Reshaping a minibinder for an ApeA domain protein

The starting design was a 65-residue, three-helix minibinder that rested its first helix, its third helix and a loop against an ApeA N-terminal domain-containing protein from Gordonia hirsuta. Every structure and binding effect described here was computed rather than measured.

Target sequence: MPRRRPHPRSRGFLAFTAPDEDFSLVQALTSLNGLGSAGHPLIVGYNIIALGDDQHPQARLLLLLQWLEASYGFDQRAKFDAQQEKHTVERTSLLAKLKTMKDNGELTRQEWKLAKRIPRFAQPSLGEALSHYLKLHNDLDVSAKLDKTTLIKEVIATSEATNVTEALTKVRNGLSHGTATYDAIQLLDVVQDLHPLVRAEYLRLLGGSFNADSLRY

Starting binder: SREAIEEIAERAEELMERLRGRDPREAVHEIARVAERMARRHGLNLTLPPLEPLISYFLARRRRR

On helix 1, the binder's I5, E6 and A9 gathered around target V26, while loop residues L44 to L46 met target N33. Helix 3 laid P50, L51, P53 and L54 along a hydrophobic surface including target A28, L32 and Y202. Farther along, the binder's Y57, F58 and R61 reached the target loop around F23.

The first candidate carried the swaps V28T and R61Q. V28, on helix 2, had no lasting target contact, while R61 hydrogen-bonded to the backbone of target F23. What happened to predicted binding was that it stayed about level, so the start remained the parent, the design to beat. T28 stayed clear of the target, and Q61 touched target P19, perhaps offsetting the lost bond.

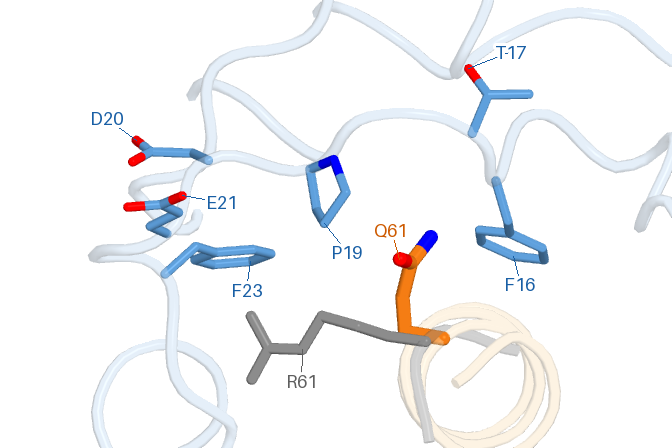
R61Q near target P19, E21 and F23, with the old side chain gray, the new one orange and target residues blue. In every panel, a dashed line is a polar contact in that particular model; the text counts only contacts that most of the models share.

Next came E36G and Y57M. E36, on helix 2, made no stable contact, and Y57 lay against target F16, A18 and F23. The pair appeared to improve modelled binding, and this candidate became the parent. M57 reached target P19, Y202 and L203, while binder F58 gained target P19 and binder R61 formed a salt bridge with target E21. Flexible methionine may have fitted between the target's loop and helix better than a rigid ring, though neither swap was tested alone.

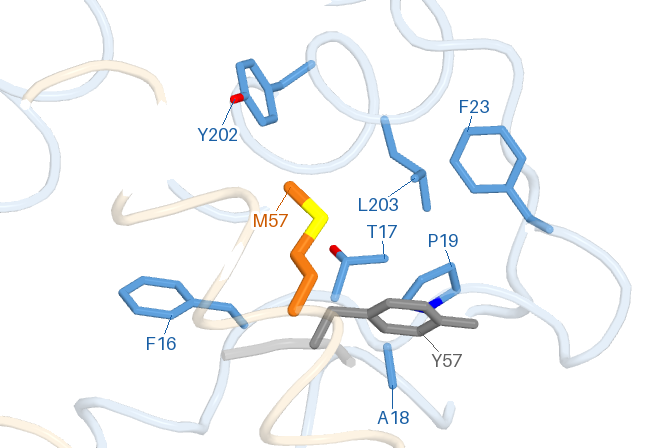
Y57M among target F16, A18, P19, F23, Y202 and L203.

E13Y and V28F put rings on helices 1 and 2, where E13 touched target L25 and V28 now touched target F13. For this binder, the swaps were predicted to hinder binding severely. Y13 added a hydrogen bond to the backbone of target L25, but F28 lost target F13 and the binder shifted. The added bulk may not have fitted the parent's arrangement.

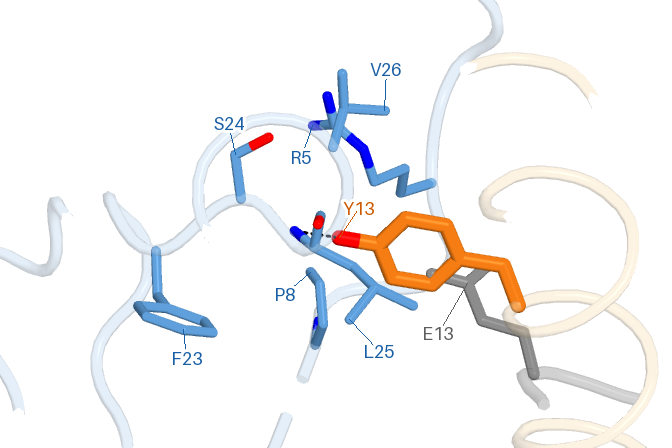
E13Y beside target S24, L25 and V26.

F58H and R64K altered the binder's C-terminal end. F58 nestled among target P19, F23, S24, L25 and A28, whereas R64 only grazed the target. Computed binding under these swaps was greatly impaired. H58 kept only target F23, and K64 touched target A18. The smaller, more polar histidine probably filled this largely nonpolar hollow poorly.

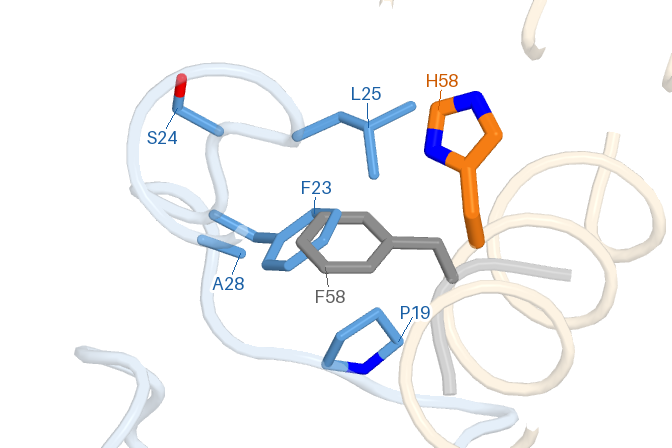
F58H with target P19, F23, S24, L25 and A28.

Another candidate paired A12L, where alanine brushed target L25, with F58L in that same hollow. Predicted binding went down. L12 reached target L25 and L29, but L58 held only target F23, and binder L54 traded target A28, L29 and L32 for other partners. Hydrophobicity alone seemed insufficient at position 58, suggesting that the broad, flat ring mattered too.

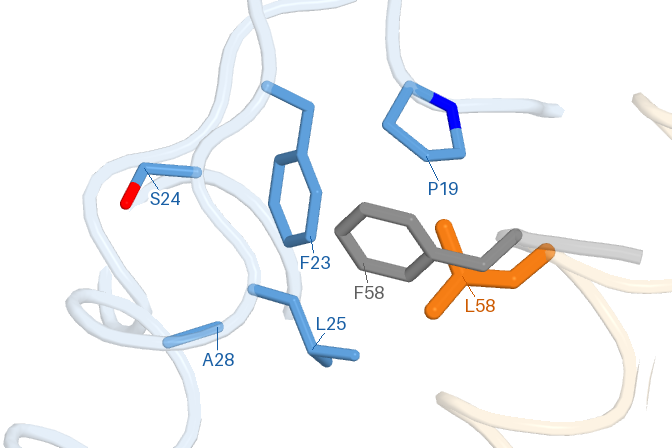
F58L with target P19, F23, L25 and A28.

L51V and R61Y both lay on helix 3. Binder L51 leaned on target L32, while R61 touched target P19, bonded to the backbones of target D20 and F23, and paired with target E21. The swaps appeared to impair modelled binding sharply. The shorter V51 scarcely reached target L32, and Y61 rested on target A18 and P19 without arginine's polar bonds. Either loss could have contributed.

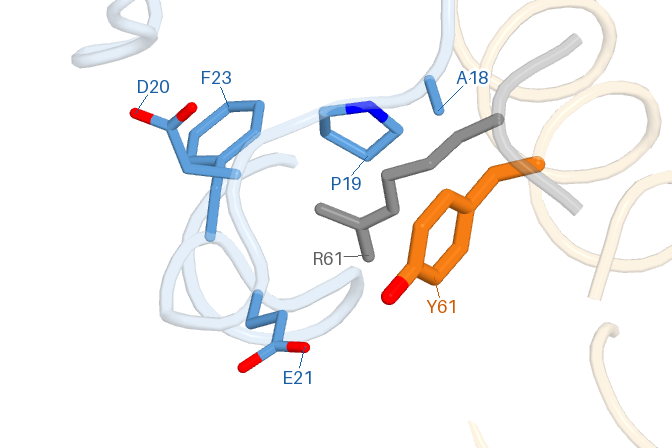
R61Y against target A18, P19, D20, E21 and F23.

M16F and R63E changed residues that only skimmed target L25 and L14, respectively. For this binder, the pair was roughly binding-neutral in the prediction, and the parent stayed. Both new side chains remained just as peripheral, which may explain why a new ring and a reversed charge were tolerated.

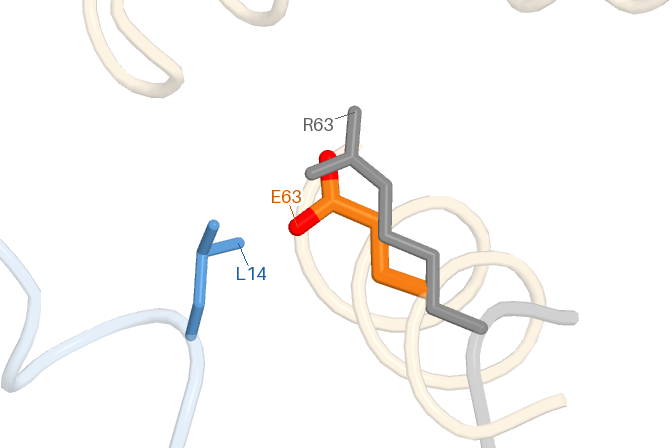
R63E near target L14.

M16V and L51F followed, replacing the methionine near target L25 and the leucine against target L32. Predicted binding under this pair was badly impaired. V16 had no lasting contact, F51 met target L29 instead of L32, and binder R61 and R65 lost their salt bridges to target E21. A ring at position 51 may have nudged helix 3 enough to disturb its far end.

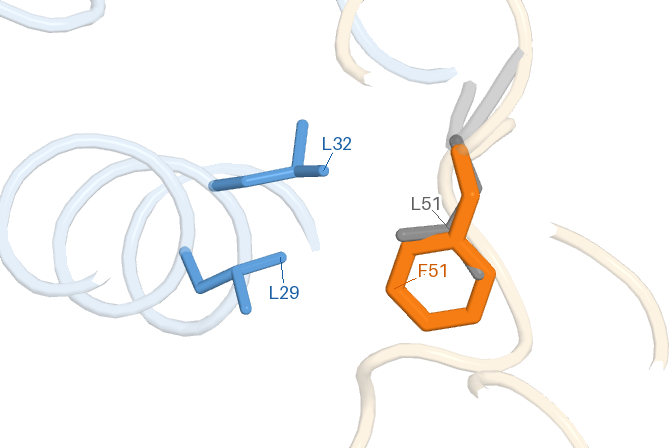
L51F beside target L29 and L32.

R25L and R61E replaced two arginines, one on helix 2 against target F13 and the other bonded to the target loop around E21. What happened to computed binding was that it fell. L25 still touched target F13, but E61 met only target A18, and binder R65 also lost its salt bridge. A negative charge was probably unwelcome beside the target's acidic D20 and E21.

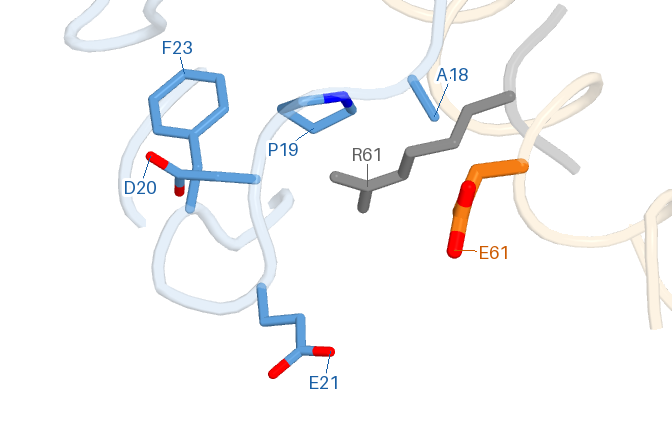
R61E near target A18, D20, E21 and F23.

R25I and R61Y changed the same arginines, facing target F13 and the acidic loop. These swaps appeared to impair predicted binding. I25 only grazed target S10, and binder P24 and V28 lost their contacts with target L14 and F13. Y61 touched target P19 and hydrogen-bonded to target D22, apparently too little to replace arginine's network and the hold of helix 2.

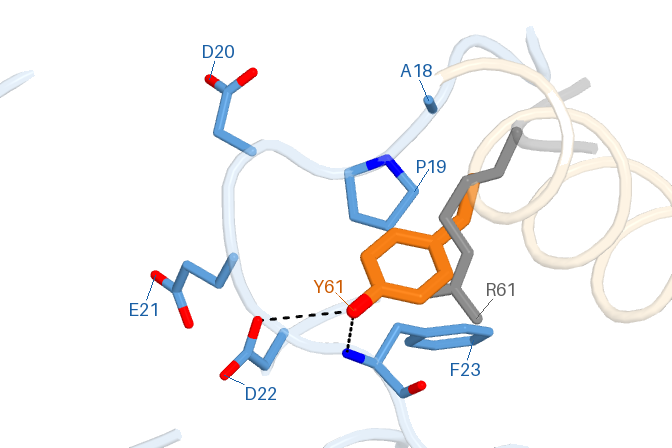
R61Y with target P19, E21, D22 and F23.

A9F enlarged an alanine tucked against target L25 and V26, while F58Q put an amide into the hollow beside target F23. For this binder, the combination was expected to hinder binding greatly. The candidate could not be placed reliably on the target, so its contacts were unknown. Crowding at position 9 and loss of the ring at 58 were both plausible causes.

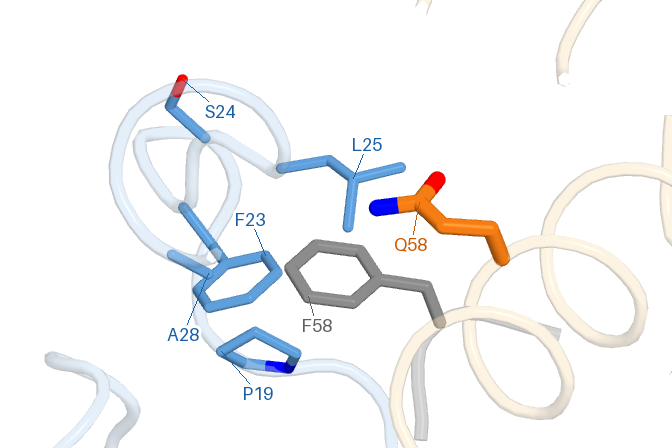
F58Q with target P19, F23, S24, L25 and A28.

E13R reversed a charge beside target L25, and M57Q replaced the methionine touching target P19, Y202 and L203. Modelled binding under these swaps was severely impaired, and no trustworthy arrangement emerged. Glutamine is about as long as methionine but polar, so it may have suited that greasy patch poorly, although E13R could share the blame.

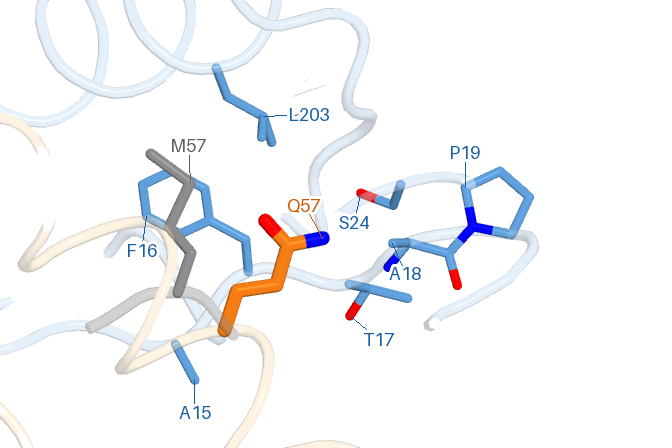
M57Q near target F16, A18, P19 and L203.

F58P and R64E replaced the ring in the target's hollow and an arginine that brushed target E21 and its surroundings. Predicted binding dropped steeply, leaving no dependable placement. Proline tends to break helices as well as removing the ring here, and the new glutamate might have been repelled by the acidic loop.

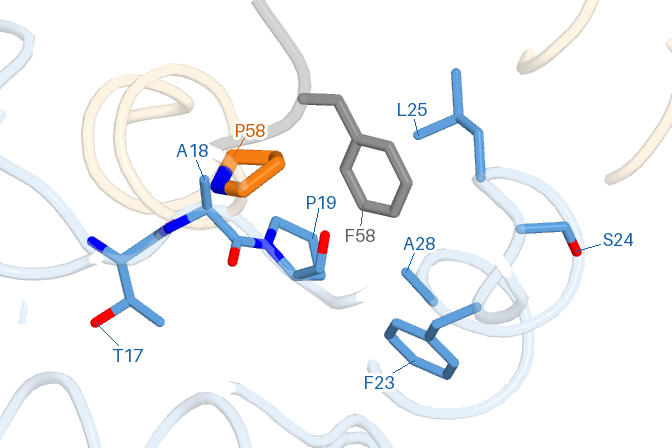
F58P laid onto the parent's pose, with target P19, F23, L25 and A28.

V28A trimmed the valine against target F13, and L59R put a charge where leucine lightly met target L14. The pair appeared to impair computed binding heavily. Neither new residue held a lasting contact, and binder P24 lost target L14, though binder S56 picked up target F13. These modest nonpolar contacts may have helped seat helices 2 and 3 together.

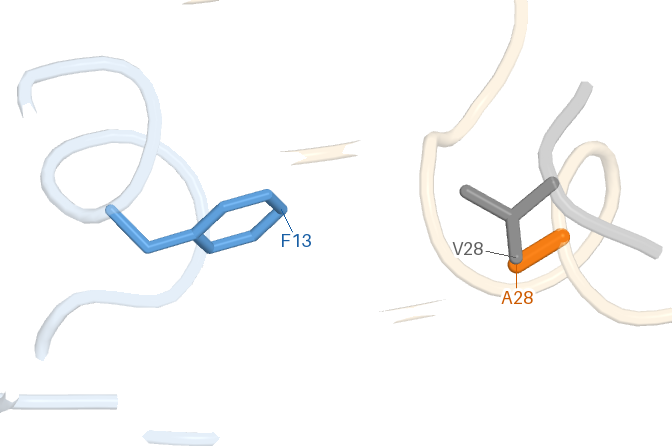
V28A beside target F13.

L51Q and R64S introduced neutral polar side chains, where binder L51 met target L32 and R64 skirted the acidic loop. For this binder, they were predicted to hinder binding strongly, and the bound arrangement was uncertain. Candidates with valine, phenylalanine or glutamine at position 51 had all fared badly, suggesting a need for leucine's shape and greasiness, though each carried a second swap.

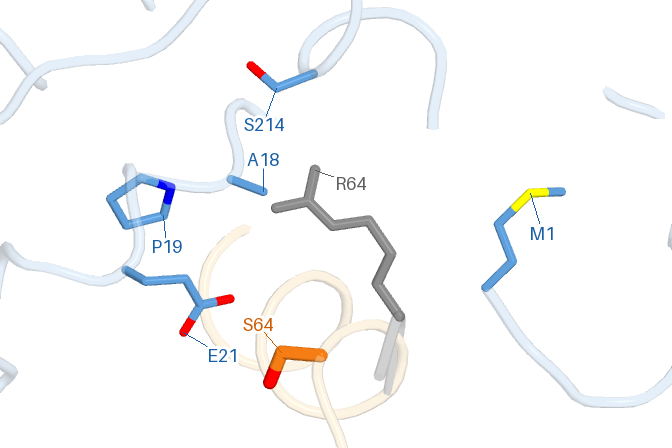
R64S near target A18, P19, E21 and S214.

R25Q changed the arginine against target F13, and L46V shortened a loop residue touching target L32 and N33. Predicted binding under this pair was roughly preserved, and the parent was retained. Q25 kept target F13. V46 lost its contacts, but binder T47 hydrogen-bonded to target N33 and binder L48 reached target L32, so the loop seemed to compensate through neighbouring residues.

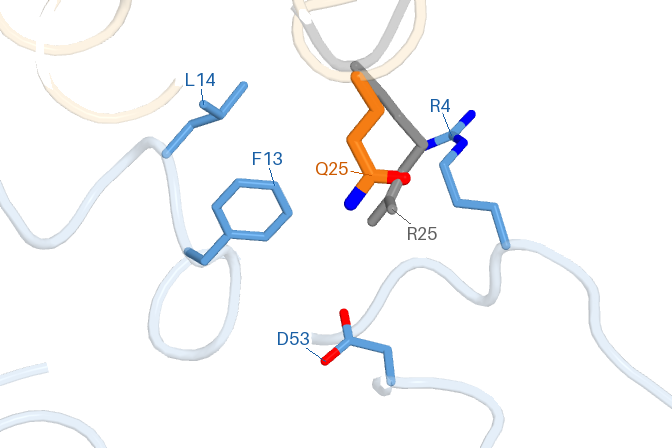
R25Q with target F13, L14 and D53.

M16H and R25E altered the light touch on target L25 and the contact with target F13. What happened to modelled binding was that it fell a long way. Neither new residue engaged the target steadily, and binder V28 also lost target F13. Since glutamine had been tolerated at position 25, the negative charge, near target D53, was a possible culprit, but H16 could not be excluded.

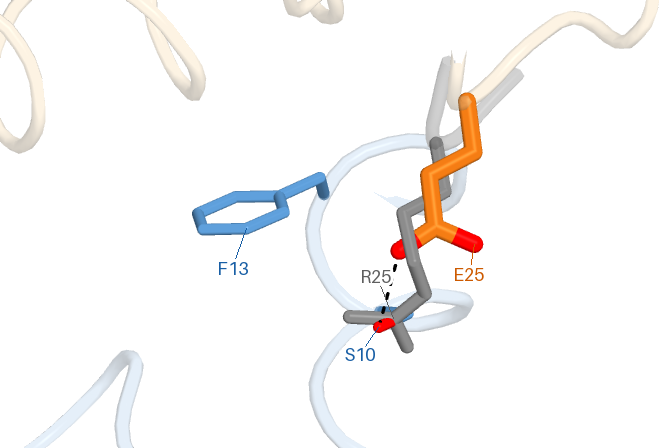
R25E near target S10 and F13.

P49R and P50I replaced the prolines opening helix 3. P49 touched target N47, while P50 touched target L32 and I43 and hydrogen-bonded through its backbone to target Y202. The swaps appeared to improve predicted binding, and both were kept. R49 added a backbone hydrogen bond with target N47, I50 retained only target L32, and binder L54 gained target L25. Replacing proline frees a backbone NH and relaxes the local geometry, which may have let the helix settle better, though the two swaps' contributions could not be separated.

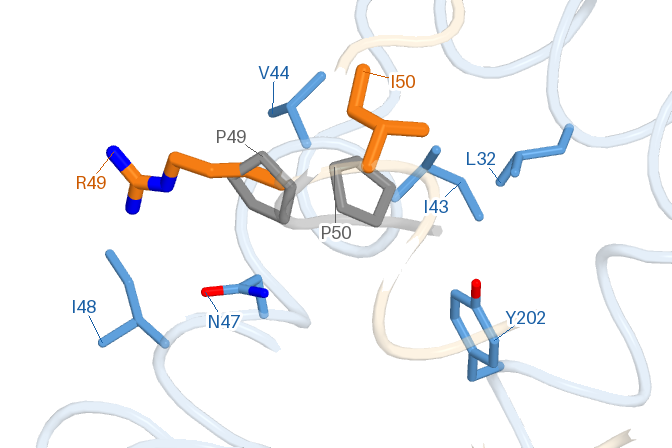
P49R and P50I with target L32, I43, N47 and Y202.

That candidate was the best overall. It carried E36G, Y57M, P49R and P50I, had a confidently modelled interface, and was predicted to bind far better than the start.

Final binder: SREAIEEIAERAEELMERLRGRDPREAVHEIARVAGRMARRHGLNLTLRILEPLISMFLARRRRR

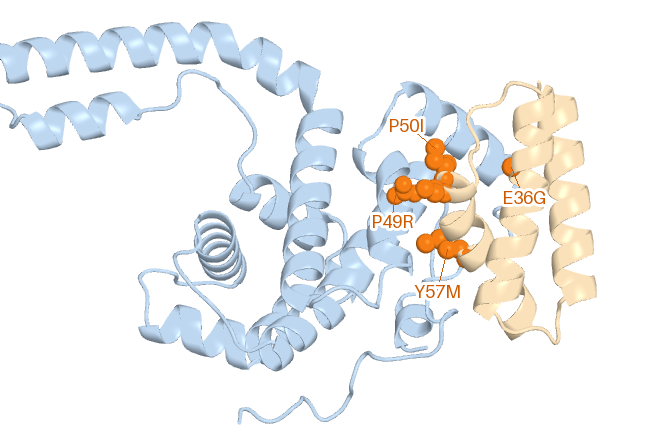
The final complex, with the target pale blue, the binder pale orange and side chains that differ from the start as orange spheres.

The predictions favored an interface carried by helix 3, with side chains closely fitted to the target's nonpolar surface: leucine at 51 against target L32, leucine at 54 beside target A28 and L29, methionine at 57 against target Y202 and L203, and phenylalanine at 58 in the hollow by target F23. Once M57 was present, they also favored arginine at 61 facing the acidic loop, and they preferred arginine and isoleucine to the prolines at 49 and 50. Support came from the binder's I5 and small A9 near target V26, V28 and a non-acidic residue at 25 against target F13, and a loop able to hydrogen-bond to target N33.

The predictions disfavored candidates that replaced F58, resized binder L51 or V28, made positions 51 or 57 polar, or put acids at 25 or 61. Because swaps always came in pairs, these lessons were firmest at positions 51 and 58, where several different replacements pointed the same way.